The target is a quercetin dioxygenase-like cupin family protein from the Bacteroidota/Chlorobiota group.

Target sequence: MPVKGQKLENPHTGDTYEFLETAADTNGNYIKVMVTLKSKGIRMPDHIHPLQDEFFEVISGKLTIIDRGEKVVIYPGGERFFPCDQPHNHYNDHLGKVIFIQTVSPALDFDYLLETLHGLSCDGKIRKGKIGFLQQMVLLKYIESKRVLADVPLGFQNALVNALAPVGRILGYRAIYKKYSGIEK

Starting minibinder sequence: SNDPNETPDDRELRGVQEALRPVLREVAKALVAAFGLDEKAGLSAEEATEALVEYFEEGAQRIYDMSF

Predicted complex (target, then binder):
Amino acid sequence: MPVKGQKLENPHTGDTYEFLETAADTNGNYIKVMVTLKSKGIRMPDHIHPLQDEFFEVISGKLTIIDRGEKVVIYPGGERFFPCDQPHNHYNDHLGKVIFIQTVSPALDFDYLLETLHGLSCDGKIRKGKIGFLQQMVLLKYIESKRVLADVPLGFQNALVNALAPVGRILGYRAIYKKYSGIEK
Amino acid sequence: SNDPNETPDDRELRGVQEALRPVLREVAKALVAAFGLDEKAGLSAEEATEALVEYFEEGAQRIYDMSF
Repeated sequence: MPVKGQKLENPHTGDTYEFLETAADTNGNYIKVMVTLKSKGIRMPDHIHPLQDEFFEVISGKLTIIDRGEKVVIYPGGERFFPCDQPHNHYNDHLGKVIFIQTVSPALDFDYLLETLHGLSCDGKIRKGKIGFLQQMVLLKYIESKRVLADVPLGFQNALVNALAPVGRILGYRAIYKKYSGIEK
Repeated sequence: SNDPNETPDDRELRGVQEALRPVLREVAKALVAAFGLDEKAGLSAEEATEALVEYFEEGAQRIYDMSF
């Protein structure tokens, strides 16, 4: 269950996610999370959030942003807004940590998504930064906080997810786990 | 698995791709015929079909590589 002040730590990277305001705290209007990326990471594929806007406020260090393919570095006090359907990415491309506040609106289930990813990480189910393919299909289908790859045809992504997510559910994969969050989805 | 560095998750993806490949080939064959992709690419129908299957399998790999 997401709780204001709860801090989730990735045991492999040391990265942390602290809930400043959960979906419950804002009546579903937004989720606000303080994120610490402890060390230099890697650029993941650029993506789109079709149902949510994102807002970033850098507190300390340097946040690297990819905005419609263009790399931009955001310094402390800087901020960046990504409306839905805008391709983007963010990561730590520097030595040393970065601390930023991420606001996602509407909230949907983004706080539960973070709990699922944290629980899977703690249980050793995230290997070399990846979750299992069928686990991914279930997440992509049933988590409300949708994420799609910007550079893969959307029709193919949807077809694959729709075909395989039910298989993943039958095999016991979930988007939200009762053991991590107190509810199941 | 014959690869000692392959994780269980890597093996799962490979198994899913192998299971899906016949279906992807039929879908790719239909798309090549419907949109003339062989003629547009200057390939045989079989070559265009296999290229499109590879493209789909690369897409699945990218989805697997996507961090959440």

All structures and effects on binding described here are computed predictions, not laboratory measurements.

## Step 1: N5Q/L20T

The paired swap N5Q/L20T is predicted to be harmful. Neither the binder's loop residue Asn5 nor Leu20 in helix 1 holds a steady contact with the target, yet the variant cannot be placed reliably. The contacts do not explain the loss, and the starting design remains the incumbent.

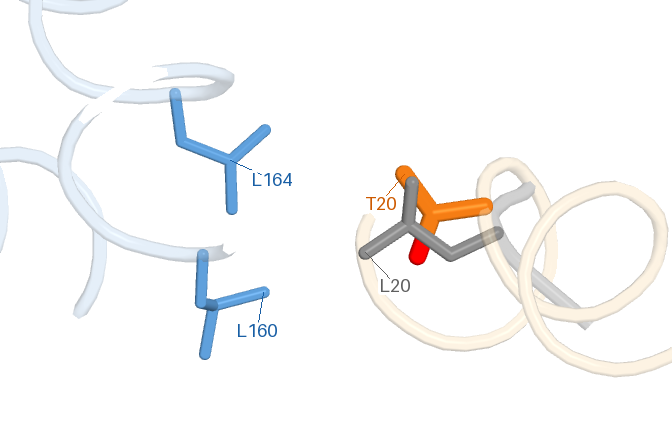
L20T overlaid on the earlier pose near target Leu160 and Leu164, with the old side chain gray, the new one orange and target residues blue. Only one of the repeated predictions is pictured each time, with dashes for its possible hydrogen bonds; only those that persist from model to model count as bonds in the text.

## Step 2: L13F

L13F, in helix 1, is predicted to be very helpful and gives the new incumbent. Leu13 has no steady partner, whereas Phe13 rests against target Phe133. The pose shifts, bringing binder Thr7 onto target Arg127 and binder Val16 onto target Leu134 and Leu164. The gain may owe as much to this reseating as to the ring itself.

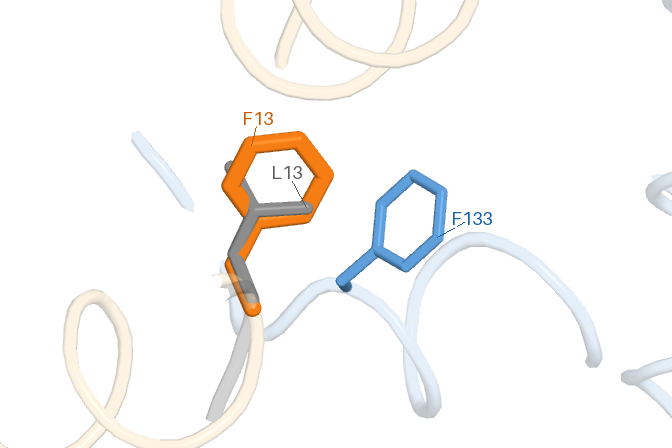
L13F beside target Phe133.

## Step 3: L20V/A60G

The prediction for L20V/A60G is strongly harmful, so both swaps are dropped. Binder Leu20 grazes target Leu160 and Leu164, which the shorter valine does not. In helix 3, Ala60 brushes target Phe133, Phe156 and Leu160, while Gly60 makes a backbone hydrogen bond to target Gln136 in a different pose. Trimming both side chains may loosen the fit to this nonpolar surface.

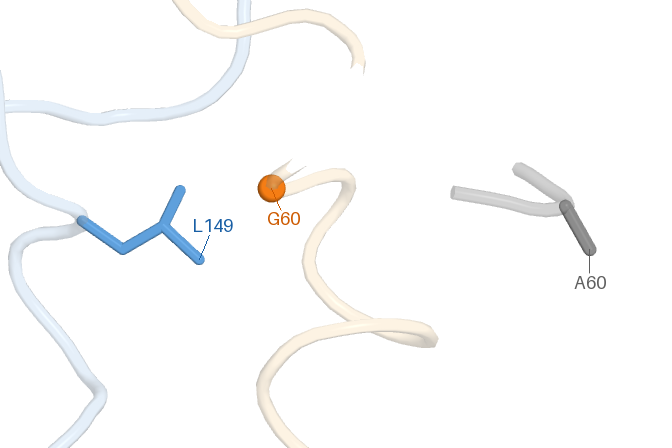
A60G near target Leu149, with the old binder overlaid on the new pose.

## Step 4: L24Y/S67G

Together, L24Y/S67G are predicted to be helpful, and both are carried forward. In helix 1, Tyr24 lies against target Phe156, which leucine scarcely reaches, and binder Ala60 and Ile63 close on the same ring. In the binder's tail, Gly67 keeps a backbone hydrogen bond to target Gln136 but gives up Ser67's bonds to Gly129, Ile131 and Arg147. Better burial of Phe156 may outweigh those losses, though neither swap is tested alone.

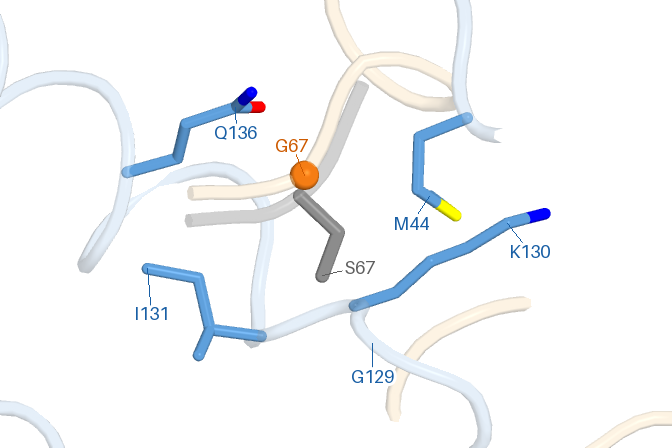
S67G with target Gly129, Ile131 and Gln136.

## Step 5: D65E

Lengthening an acid in helix 3 with D65E is predicted to be harmless, with no real gain, and the incumbent stays. Asp65 forms a salt bridge with target Lys130, while Glu65 only skims that lysine, Met44 and Pro45. Binder Phe68 also loses its packing against target Arg147. Binder Asp10 takes over the salt bridge, which may compensate.

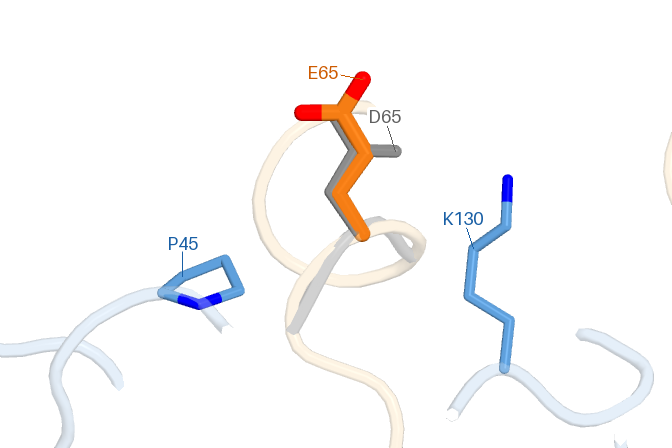
D65E beside target Pro45 and Lys130.

## Step 6: R62Y

R62Y is predicted to be very harmful and is discarded. Arg62, in binder helix 3, pairs its charge with target Asp151 and leans on Val152. Tyr62 instead meets target Ile126 in another pose. A rigid ring may fit poorly where a flexible, charged chain is accommodated.

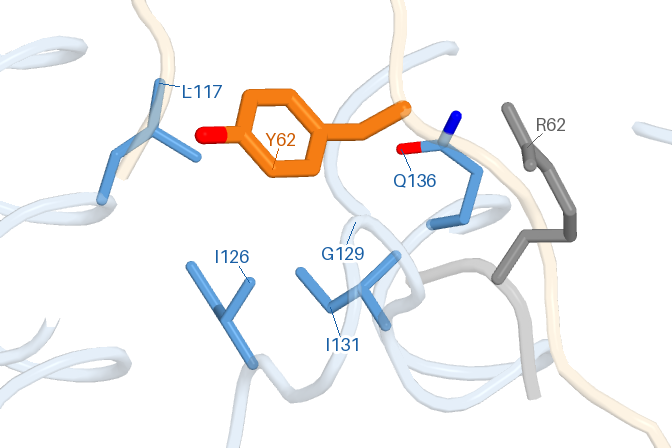
R62Y near target Leu117, Ile126 and Ile131, with the old binder overlaid on the new pose.

## Step 7: F13L

Restoring leucine with F13L is predicted to be harmless, though the incumbent keeps Phe13. Leucine now reaches target Phe133 too, while binder Ala60 loses its packing against target Phe156. The contrast with step 2 suggests that, with Tyr24 and Gly67 present, the pose no longer depends on a ring here.

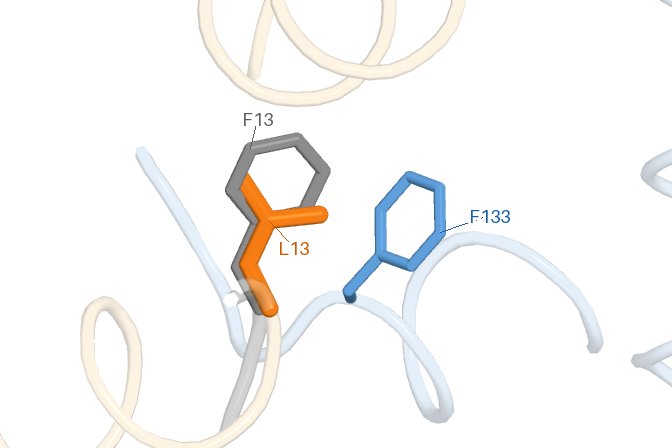
F13L beside target Phe133.

## Step 8: R62H/I63V

A strongly harmful effect is predicted for R62H/I63V, and neither swap is kept. In the incumbent, Arg62 engages target Asp151 and Val152, while Ile63 nestles among target Leu149, Phe156 and Gln157 and bonds through its backbone to Gln136. The variant has no dependable pose. Valine may underfill that site, but a ring at position 62 could also be responsible, as in step 6.

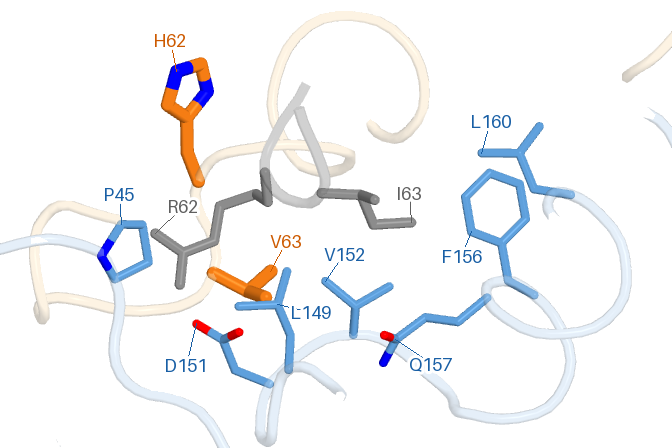
R62H/I63V overlaid on the earlier pose, with target Leu149, Asp151, Val152 and Phe156.

## Step 9: V16M/Y64W

Enlarging two side chains with V16M/Y64W is predicted to be harmful, so the incumbent stands. In helix 1, Met16 retains valine's contacts with target Phe133 and Leu134 but misses Leu164. In helix 3, Trp64 keeps tyrosine's target partners, Lys130 and Phe133, adding Ile131, Gly132 and a backbone hydrogen bond to Lys130.

Elsewhere, binder Asn5 and Thr7 reach target Lys128, and binder Phe68 trades packing against target Leu117 and Arg147 for Ile143. The new contacts apparently fail to repay the lost ones.

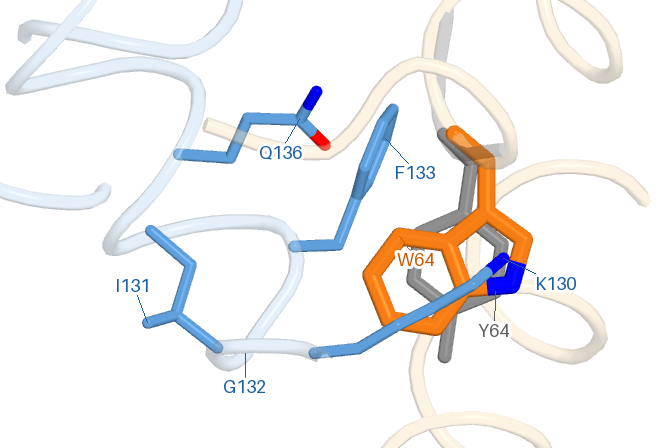
Y64W against target Lys130, Ile131, Gly132 and Phe133.

## Step 10: D9N/L31K

D9N/L31K, both in helix 1, are predicted to be helpful and enter the incumbent. Asp9 forms a salt bridge with target Arg127 and a hydrogen bond to the Gly132 backbone. Asn9 instead bonds to the target backbone at Lys125 and Lys130 and lies against Ile131 and Gly132. An amide can donate as well as accept hydrogen bonds, which may suit this loop.

Binder Thr7 gains target Lys128, and binder Phe68 gains target Ile143. Position 31 makes no steady contact in either form, but an indirect contribution from lysine cannot be excluded.

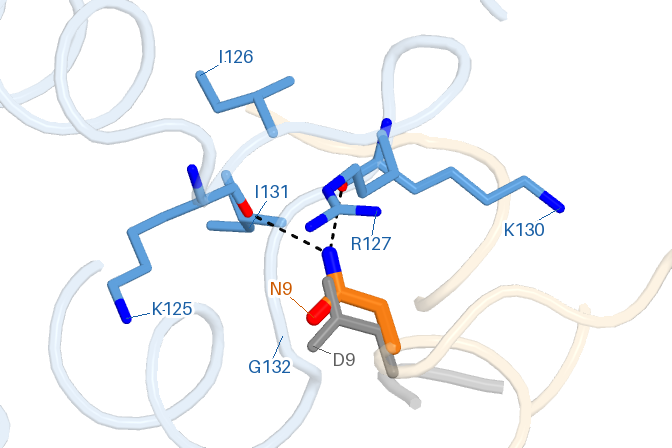
D9N with target Lys125, Arg127, Lys130 and Gly132.

## Step 11: R62E/D65N

The charge changes of R62E/D65N are predicted to be harmless, leaving the incumbent in place. By now binder Arg62 rests on target Val152 without its salt bridge, and Glu62 preserves that packing despite the like charge of nearby Asp151. Binder Asn65 replaces the salt bridge to target Lys130 with a hydrogen bond, and binder Met66 gains target Leu140. Neither original charge seems essential in this combination.

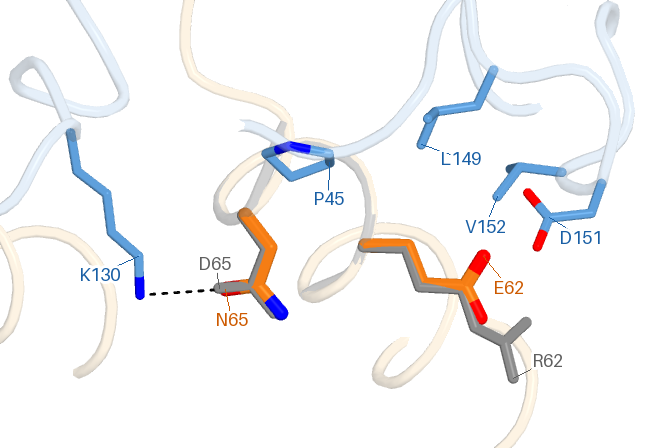
R62E/D65N with target Lys130, Asp151 and Val152.

## Step 12: F13H

F13H is predicted to be neutral and is not adopted. Histidine sits against target Phe133 as phenylalanine does, so this contact appears to tolerate a smaller, more polar ring.

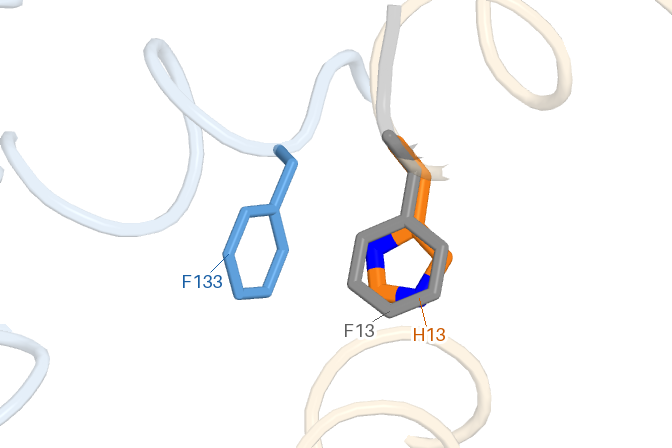
F13H beside target Phe133.

## Step 13: E12Y/M66V

For E12Y/M66V the predicted effect is very harmful, and the pair is rejected. Glu12, in helix 1, hydrogen-bonds to the target backbone at Phe133 and Leu134, whereas Tyr12 finds no steady partner. Met66, in helix 3, lies along target Arg147 and Leu149, whereas Val66 contacts target Tyr17 in an altered pose. A carboxylate suits the free backbone NH groups at the start of a helix, so an anchor may be lost, though either swap could cause the damage.

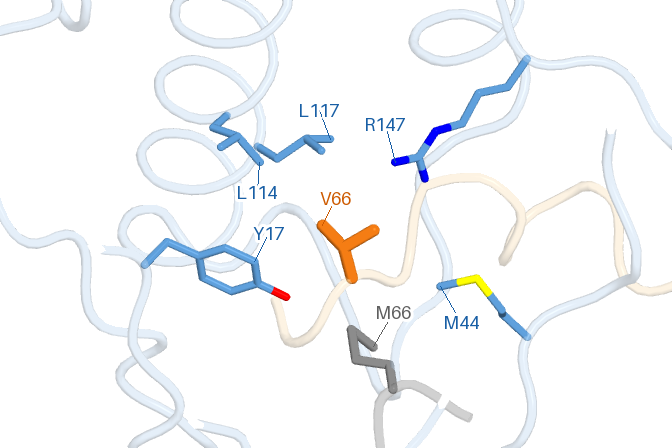
M66V near target Tyr17 and Arg147, with the old binder overlaid on the new pose.

## Step 14: F13L/F68L

Two leucines, introduced by F13L/F68L, are predicted to be harmless but do not displace the incumbent. Leu13 maintains the contact with target Phe133. At the binder's end, Leu68 still touches target Leu139, Leu140 and Arg147, but loses Leu113, Ile143 and a backbone hydrogen bond to Arg147. A smaller hydrophobic group evidently can suffice here.

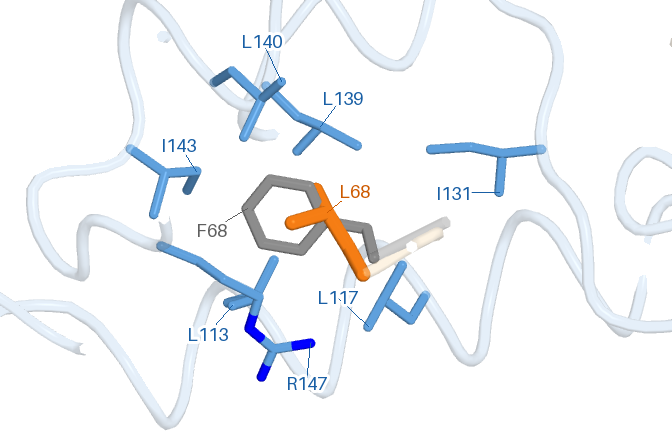
F68L among target Leu113, Leu139, Leu140, Ile143 and Arg147.

## Step 15: G59K/D65I

In helix 3, G59K/D65I is predicted to be harmful and is set aside. Lys59 presses on target Val152 and Phe156, which glycine hardly reaches, and bonds to the Asp151 backbone. Ile65 exchanges the salt bridge with target Lys130 for packing against Pro45. Binder Asp10, Glu12 and Arg62 gain target Lys130, Tyr173 and Pro45, respectively. Losing a polar group at position 65 may matter, but the contacts give no clear explanation.

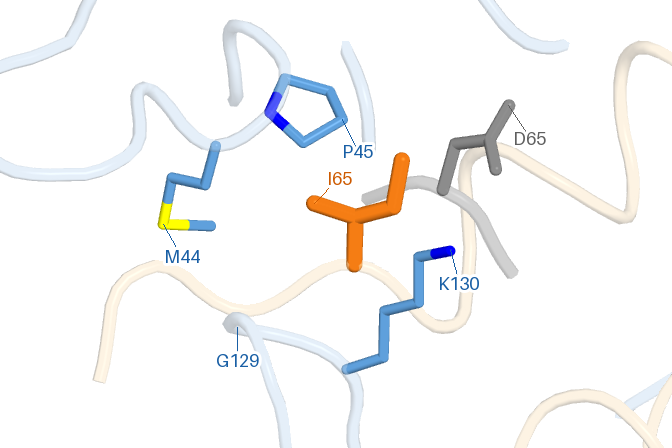
D65I with target Met44, Pro45 and Lys130.

## Step 16: E12W/F68Q

E12W/F68Q is predicted to be severely harmful, and the incumbent is retained. The variant cannot be positioned with confidence. Trp12 lacks the carboxylate that bonds to the target backbone at Phe133 and Leu134, and Gln68 offers a polar amide where phenylalanine meets target Leu113, Leu139, Leu140 and Ile143. Two anchors may fail at once, but their shares cannot be separated.

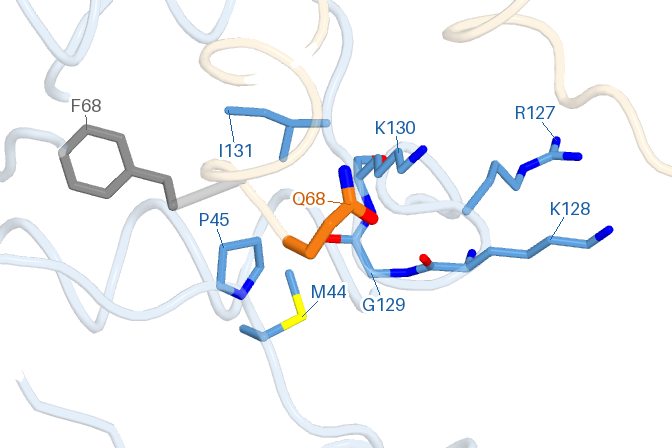
F68Q overlaid on the earlier pose, with target Met44, Pro45 and Arg127 through Ile131.

## The resulting design

The best design comes from step 10. It carries D9N/L13F/L24Y/L31K/S67G and is predicted to bind far better than the start, with a confidently modelled interface.

Final sequence: SNDPNETPNDREFRGVQEALRPVYREVAKAKVAAFGLDEKAGLSAEEATEALVEYFEEGAQRIYDMGF

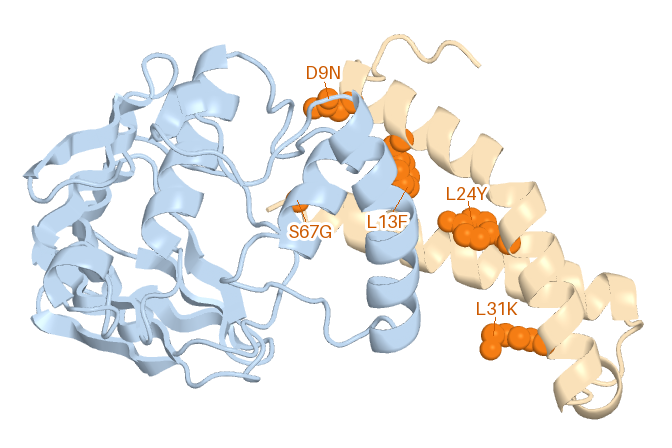
The final complex, with the target pale blue, the binder pale orange and side chains that differ from the start as orange spheres.

The predictions favor a binder that covers the target's nonpolar helical surface. Binder Phe13, Val16 and Tyr64 gather at target Phe133, binder Tyr24 and Phe56 at target Phe156, and binder Ile63 and Met66 at target Leu149. Position 13 accepts leucine or histidine in the later designs, and position 68 takes phenylalanine or leucine against target Leu139 and Leu140.

Around this packing, they favor Asn9 and Glu12 for bonding to the target backbone, Gly67 beside target Gln136, a flexible chain of either charge at 62, and a polar residue at 65 near target Lys130. They disfavor a ring at 62. On the less certain evidence of paired swaps, they also disfavor aromatics at 12, smaller residues at 20, 60, 63 and 66, larger ones at 16, 59 and 64, and a polar side chain at 68.